# Variants of a nanobody against a Fido domain-containing protein

The nanobody covered a patch of loops and neighbouring helices on a Fido domain-containing protein from Hyphomicrobiales, a surface mixing nonpolar side chains, exposed backbone and charged residues. All structures and binding effects here were predicted, and experiments might show otherwise.

Target: MSGWRFLDREIALAIHEHVLAAHGGSVGVISEEALEGALRRPLDLARAAPRCDAARLAAATAAGFIRNHPFMQGKKRVALVALELFLADNGYDLAASDEELFVVMSQFAGREIEEEVLAGWVRDHVVSRAARGDRMRA

Starting nanobody: QWQLVESGGGLVQAGGSLRLSCTASGFTSRIEAMGWYRQTAGNEREWVAFIYDDGITHYADSVKGRFTISRDNAKNTVYLQMNSLKPEDTAVYYCAATTYDNSDELHWGQGTPVTVSS

Predicted complex (target, then binder):
Amino acid sequence: MSGWRFLDREIALAIHEHVLAAHGGSVGVISEEALEGALRRPLDLARAAPRCDAARLAAATAAGFIRNHPFMQGKKRVALVALELFLADNGYDLAASDEELFVVMSQFAGREIEEEVLAGWVRDHVVSRAARGDRMRA
Amino acid sequence: QWQLVESGGGLVQAGGSLRLSCTASGFTSRIEAMGWYRQTAGNEREWVAFIYDDGITHYADSVKGRFTISRDNAKNTVYLQMNSLKPEDTAVYYCAATTYDNSDELHWGQGTPVTVSS
């Protein structure tokens, strides 16, 4: 299924500006090529593996910002927000605190866990908004 | 307790070359990236070049093709080879590093002055 909504450059820059305003730091994009590659990563994955779920694509979205280093400062926070926004745009919520997600994102950034393990963690904490609506009727 | 120690700055004629080095010590967390900023009087620090521990490099557009960053991981040392220097490269060059436990904060060296005379 290729009906996923992916982040674009303007949204990524808006996330980064928000992160710098909230958490400090300076200097925006340090590589346009790295940013373009980061944004393309989840699209390329969805094309290569059409049966990917939201959690896997959310992890790929975050991984682009961590592995390509498009920003000097705030990349873990950008990756965190980008992951949450990808899920939200596709009808999912993350049932975990920002602190919990930041810890797992830090483990991923430090290579203590790999992208598949990050995806597994996301899968264990994601909730579909449609399923939440169905629960209300029960 | 951590230190970033720069060396290699100085006075050089336009068109010349300098090689800066920066050695890191005393870090309790793994260094993710090392690189360079520069600053002229009255201006904010400007990003120049960074190298990550996986070998990825990024360069500011103003220095691409003229500057080369490299890293000796065994020595925790980063080098900036600056070729074809221009008077506008005159600045204090600061070594900077990020660590895996807090890549949102930069660690700064003391700076090494570079003057390029016309």
């Amino acid at each position: 299924m290729s009906g996923w909504r992916f982040l674009d450059r303007e949204i990524a820059l808006a996330i980064h500006e928000h992160v710098l305003a909230a958490h400090g730091g300076s200097v925006g994009v340090i590589s346009e090529e790295a940013l373009e590659g980061a944004l393309r990563r989840p699209l390329d994955l969805a094309r290569a593996a059409p049966r990917c779920d939201a959690a896997r694509l959310a992890a790929a979205t975050a991984a682009g910002f961590i592995r390509n280093h498009p920003f000097m400062q705030g990349k873990k926070r950008v990756a965190l927000v980008a992951l949450e926004l990808f899920l939200a745009d596709n009808g999912y919520d993350l049932a975990a605190s920002d602190e919990e997600l930041f810890v797992v994102m830090s483990q991923f950034a430090g290579r203590e866990i790999e992208e598949e393990v990050l995806a597994g963690w996301v899968r264990d904490h994601v909730v579909s908004r449609a399923a939440r609506g169905d629960r209300m009727r029960a | 307790q951590w230190q970033l120690v720069e060396s290699g700055g100085g006075l050089v004629q336009a068109g010349g070359s300098l090689r800066l080095s920066c050695t890191a010590s005393g870090f309790t967390s793994r260094i993710e990236a090392m690189g360079w900023y520069r600053q002229t009087a009255g201006n904010e620090r400007e990003w120049v070049a960074f190298i990550y521990d996986d070998g990825i490099t990024h360069y500011a557009d103003s220095v691409k093709g003229r500057f080369t960053i490299s890293r000796d991981n065994a020595k925790n040392t980063v080098y900036l080879q600056m070729n074809s220097l221009k008077p506008e490269d005159t600045a204090v060059y600061y070594c900077a590093a990020t660590t895996y436990d807090n890549s949102d904060e930069l660690h700064w060296g003391q700076g090494t002055p570079v003057t390029v005379s016309s």

Residues were numbered sequentially along each chain, without an antibody scheme. Each mutant was made from and compared with the reference, the best design up to that point, initially the starting nanobody.

1. H58M replaced a CDR2 histidine that lay against target Ile30, Ser31 and His69 and hydrogen-bonded to the backbone of Asn68 and His69. Computed binding went down. No reliable complex emerged, possibly because methionine could not supply those hydrogen bonds.

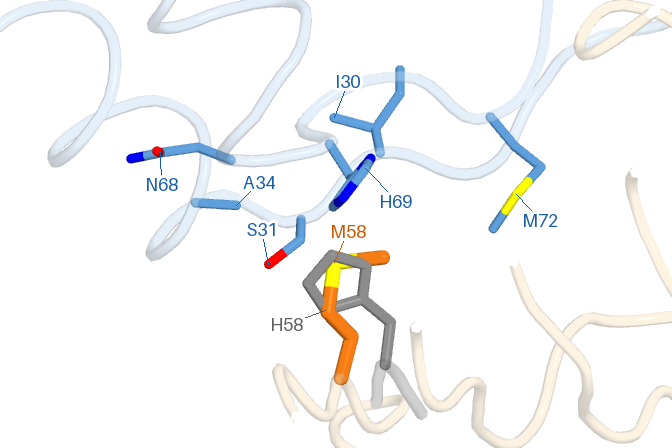
H58M, with the old side chain gray, the new one orange, and target residues including Ile30, Asn68 and His69 blue. These views use one predicted model apiece and draw its polar contacts as dashes; the discussion ignores those that don't recur across predictions.

2. H58R/Y100F changed the same histidine and CDR3 Tyr100, which rested on target Ala109 and Gly110. Computed binding held about level, and the reference stayed. Arg58 kept the bonds to the target backbone, while Phe100 kept the tyrosine's contacts and bonded through its own backbone to target Lys76. Arginine's hydrogen-bond donors apparently stood in for histidine, although the two edits could have offset each other.

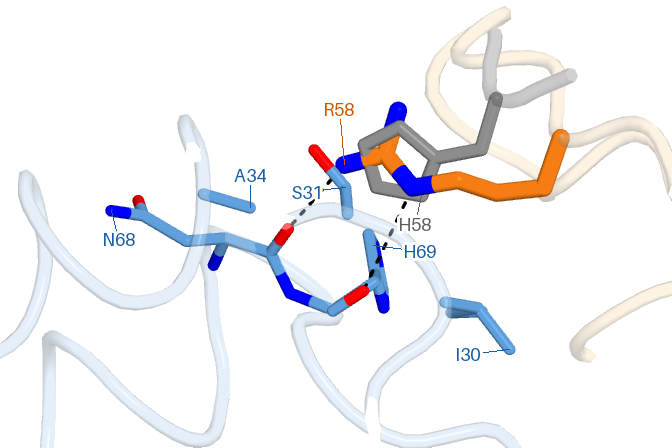
H58R beside target Ile30, Ser31, Asn68 and His69.

3. F50Y/Y100T altered binder Phe50, which contacted target Met72, and Tyr100, over target Ala109 and Gly110. The modelled interface deteriorated, and the nanobody could not be placed with confidence. A hydroxyl near the nonpolar methionine or the loss of the ring at 100 may have been responsible.

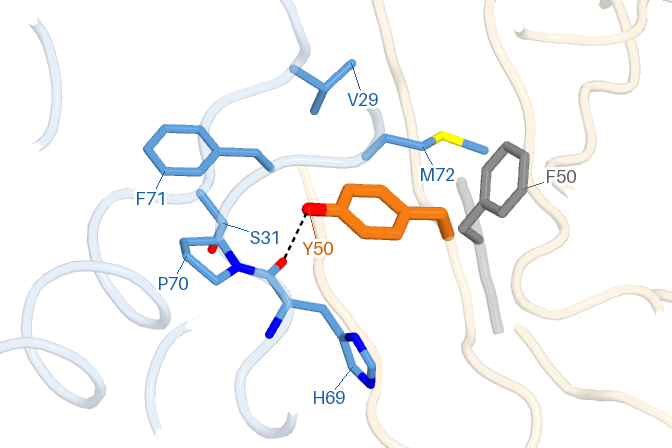
F50Y near target His69, Phe71 and Met72.

4. H58A cut the histidine bonded to target Asn68 and His69 back to a methyl group. Computed binding fell sharply, leaving no dependable structure. Alanine fared worse than methionine, suggesting that both bulk and hydrogen bonding mattered here.

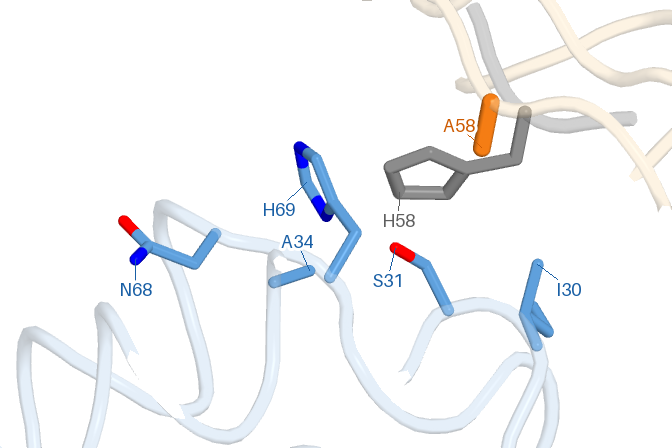
H58A beside target Ile30, Ser31, Asn68 and His69.

5. Y100Q/S103D replaced the ring on target Ala109 and Gly110 and a CDR3 serine that only grazed target Met72, Gln73, Lys75 and Lys76. The modelled interface improved, and this mutant became the reference. Asp103 settled against target Gly74, Lys75 and Lys76, hydrogen-bonding to their backbone, and binder Asp104 reached target His23. Gln100 made a backbone bond to target Lys76 but lost the ring's contacts, and binder Arg30 lost its bond to target Gly110. A carboxylate suits backbone amides in a basic segment, so Asp103 was a plausible contributor, though it was not tested alone.

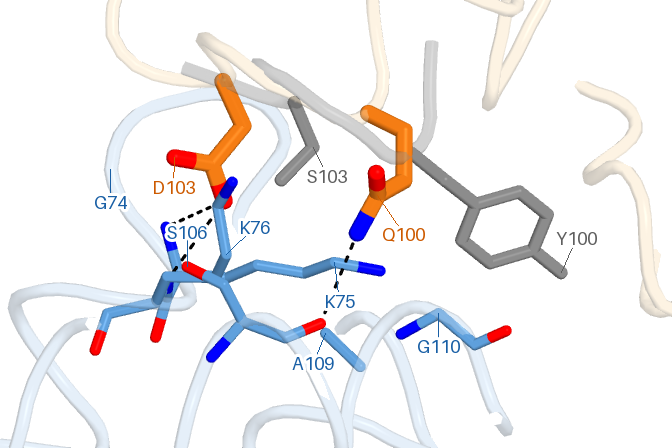
S103D and Y100Q with target Gly74, Lys75, Lys76, Ala109 and Gly110.

6. D104S/E105D changed binder Asp104, which touched target His23, bonded through its backbone to Gln73 and formed a salt bridge with Arg77, along with Glu105, which skimmed target Gln73. Computed binding went down. Ser104 retained only the backbone bond, Asp105 remained peripheral, and binder Asp103 no longer pressed against target Lys75. The lost charge pair was a likely cause.

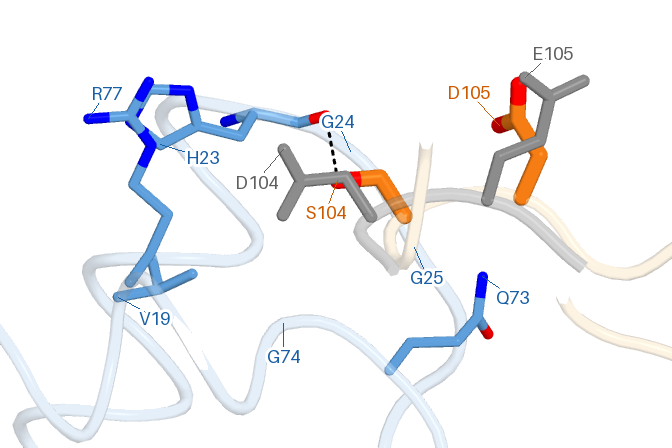
D104S and E105D near target His23, Gln73 and Arg77.

7. Y52T/D101G shortened CDR2 Tyr52, which leaned on target His69, and CDR3 Asp101, in marginal contact with target Lys76. Computed binding was essentially unchanged, and neither edit was kept. Thr52 still met target His69, as did binder Phe50 now, perhaps offsetting the contacts that binder Ile56 and His58 lost with target His69 and Ile30, respectively.

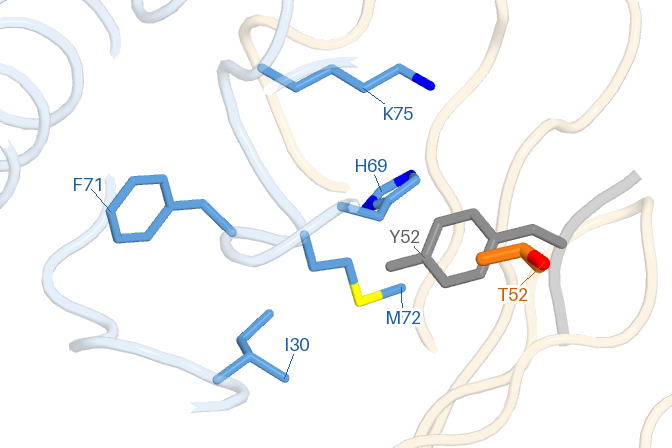
Y52T near target Ile30, His69 and Met72.

8. Y52N/D54Y/D103Q changed binder Tyr52, on target His69; Asp54, which hydrogen-bonded to that histidine and paired with target Arg111; and Asp103, on target Gly74 to Lys76. The modelled interface deteriorated severely. No trustworthy arrangement was found, and the removal of two acids facing basic parts of the target offered a possible explanation.

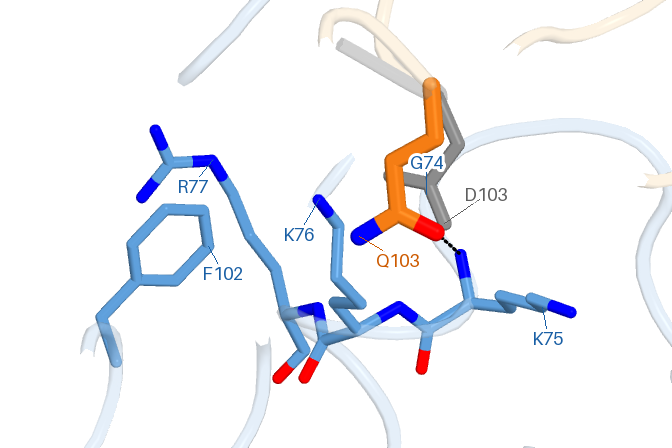
D103Q beside target Gly74, Lys75, Lys76 and Arg77.

9. Y52R/D103Y/L106D again replaced binder Tyr52 and Asp103, together with Leu106, which nestled against target Val27, Met72 and Gln73. A large drop in computed binding followed, and the complex was poorly defined. Burying a charge at 106, crowding the backbone site at 103 or adding arginine near a basic surface could each have contributed.

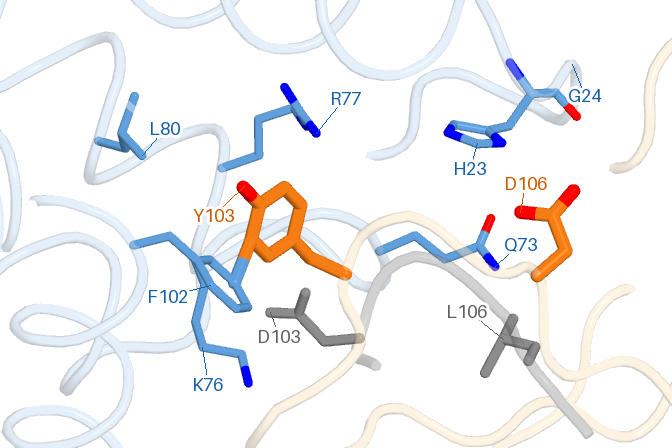
D103Y and L106D near target His23, Gln73, Lys76 and Arg77.

10. R30N/D54Y altered CDR1 Arg30, by then only brushing target Gly110, and Asp54, the partner of target His69 and Arg111. Computed binding went far down, with no reliable placement. The edit shared with mutant 8, D54Y, was the likelier cause, since it traded a salt bridge for a bulky neutral ring.

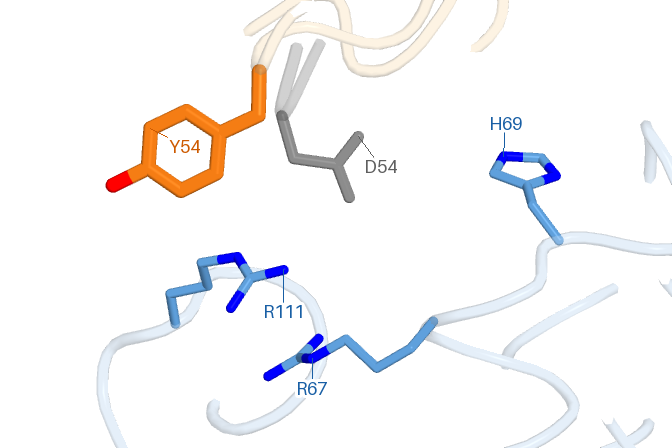
D54Y among target Arg67, His69 and Arg111.

11. E32Y/H58K/D104T replaced binder Glu32 and Asp104, salt-bridged to target Lys75 and Arg77 respectively, and His58, bonded to the target backbone. The modelled interface deteriorated greatly, and its contacts could not be assigned. Losing both charge pairs probably mattered, while the lysine's effect could not be separated.

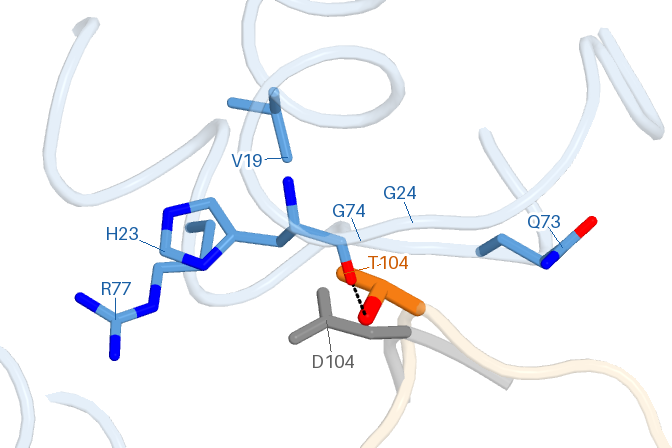
D104T near target His23, Gln73 and Arg77.

12. Y52T/T98K/N102S changed binder Tyr52, on target His69; Thr98, against target Met72; and Asn102, at the fringe of target Lys76. Computed binding dropped steeply, and no convincing complex formed. Because Y52T had been tolerated in mutant 7, a long, charged lysine beside the methionine seemed the likeliest problem.

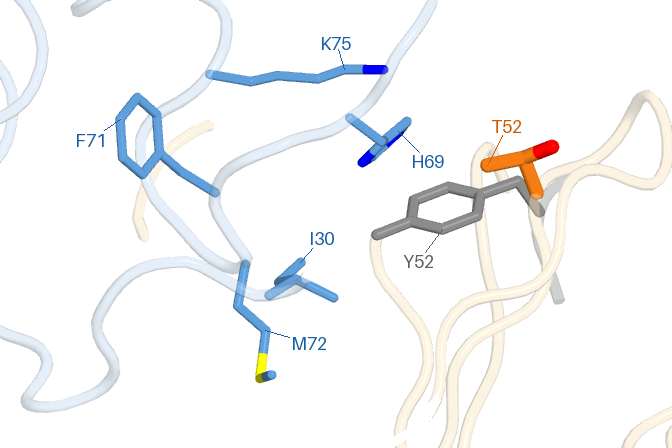
Y52T with target His69, Phe71 and Met72.

13. D101Y/D103E enlarged binder Asp101, which scarcely met target Lys76, and Asp103, seated on target Gly74 to Lys76. The modelled interface deteriorated. Tyr101 gained contact with target Ser106 and a hydrogen bond to Glu112. Glu103 kept most of the aspartate's contacts but lost the backbone-to-backbone bond with target Gly74, so its extra length may have shifted the loop.

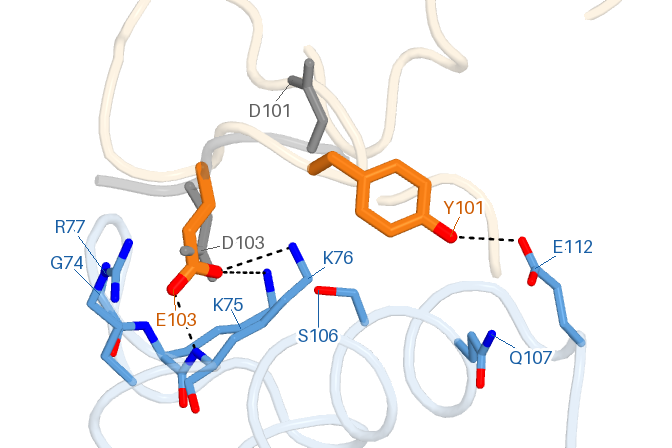
D103E and D101Y with target Gly74, Lys76, Ser106 and Glu112.

14. E32D/Y52F/Q100F changed binder Glu32, paired with target Lys75; Tyr52, on target His69; and Gln100, whose backbone bonded to target Lys76. Computed binding went up, making this mutant the reference. Asp32 kept the salt bridge, and Phe52 spread across target Ile30, His69 and Met72. Phe100 kept the backbone bond and covered target Ala109 and Gly110, while binder Arg30 regained its bond to that glycine. Added nonpolar contact may have helped, but no edit was isolated.

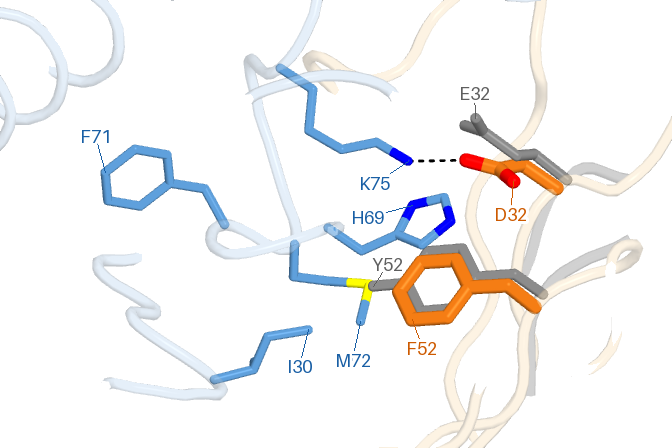
Y52F and E32D near target Ile30, His69, Met72 and Lys75.

15. F52N replaced the ring lying across target Ile30, His69 and Met72. The modelled interface improved, and the edit was carried forward. Asn52 touched and hydrogen-bonded to target His69, while binder Asp54 and Ile56 lost their contacts with it. Binder Phe50 reached that histidine, and His58 reached target Ala34. A compact amide seemed to suit His69 while letting its neighbours resettle, which also pointed to the other edits as the trouble in mutant 8.

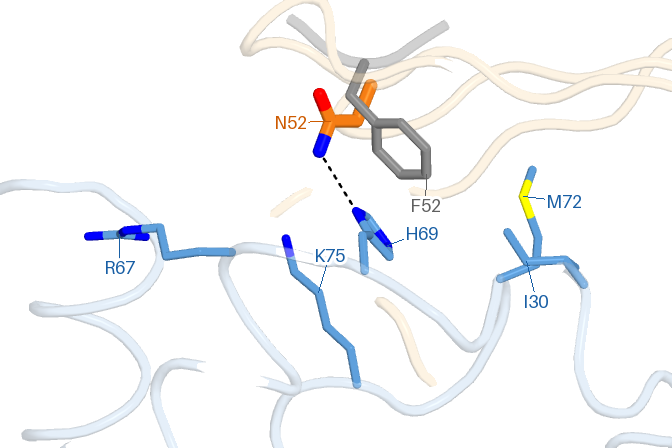
F52N near target Ile30, Arg67, His69 and Met72.

16. G35V/D54T/D103L altered binder Gly35, just within reach of target Met72; Asp54, paired with target Arg111; and Asp103, bonded along target Gly74 to Lys76. The modelled interface deteriorated sharply, leaving the nanobody's position uncertain. As in mutant 8, the loss of both acids was a plausible cause, and valine may have added crowding.

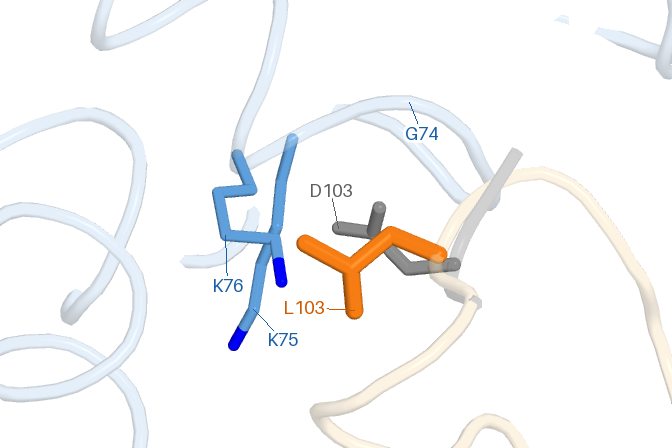
D103L beside target Gly74, Lys75 and Lys76.

17. H58Y replaced the histidine that now lay against target Ser31 and Ala34 and bonded to the backbone of Asn68. Computed binding went down. Tyr58 kept all those contacts, but binder Asn52 lost its bond to target His69, and framework Lys64 lost its salt bridge to target Glu33. The larger ring may have displaced its neighbours.

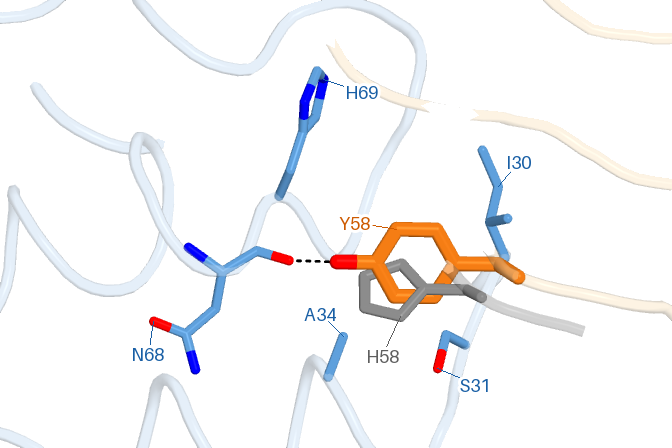
H58Y beside target Ser31, Ala34, Asn68 and His69.

The best design was mutant 15, which carried E32D/Y52N/Y100F/S103D relative to the start. Its computed binding was far better, and its interface was confidently modelled.

Final nanobody: QWQLVESGGGLVQAGGSLRLSCTASGFTSRIDAMGWYRQTAGNEREWVAFINDDGITHYADSVKGRFTISRDNAKNTVYLQMNSLKPEDTAVYYCAATTFDNDDELHWGQGTPVTVSS

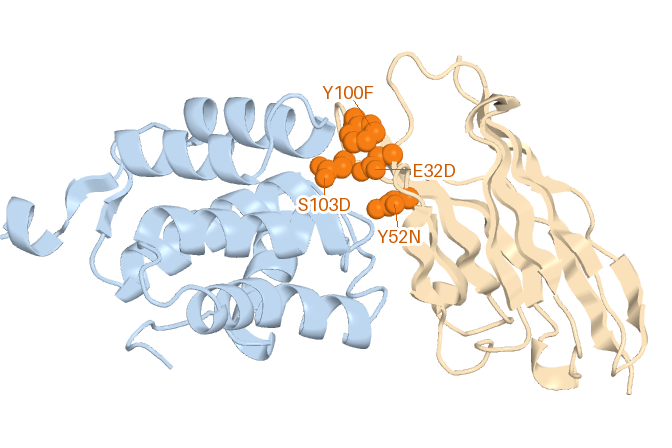
The final complex, with the target pale blue, the binder pale orange and the side chains that differ from the start as orange spheres.

The predictions favored short acidic side chains facing the target's basic residues: binder Asp32 with Lys75, Asp54 with Arg111, Asp104 with Arg77, and Asp103 along the backbone from Gly74 to Lys76. They favored uncharged surroundings for target Met72, supplied by binder Ala33, Phe50, Thr98 and Leu106, and the best design laid Phe100 over target Ala109 and Gly110. Single edits gave the clearest evidence, supporting binder Asn52 and His58 as modestly sized hydrogen-bonding partners for target His69 and Asn68. Alanine, methionine and tyrosine were disfavored at binder position 58. On the less direct evidence of combined edits, so were removing the interface acids, lengthening Asp103 and placing charge beside target Met72.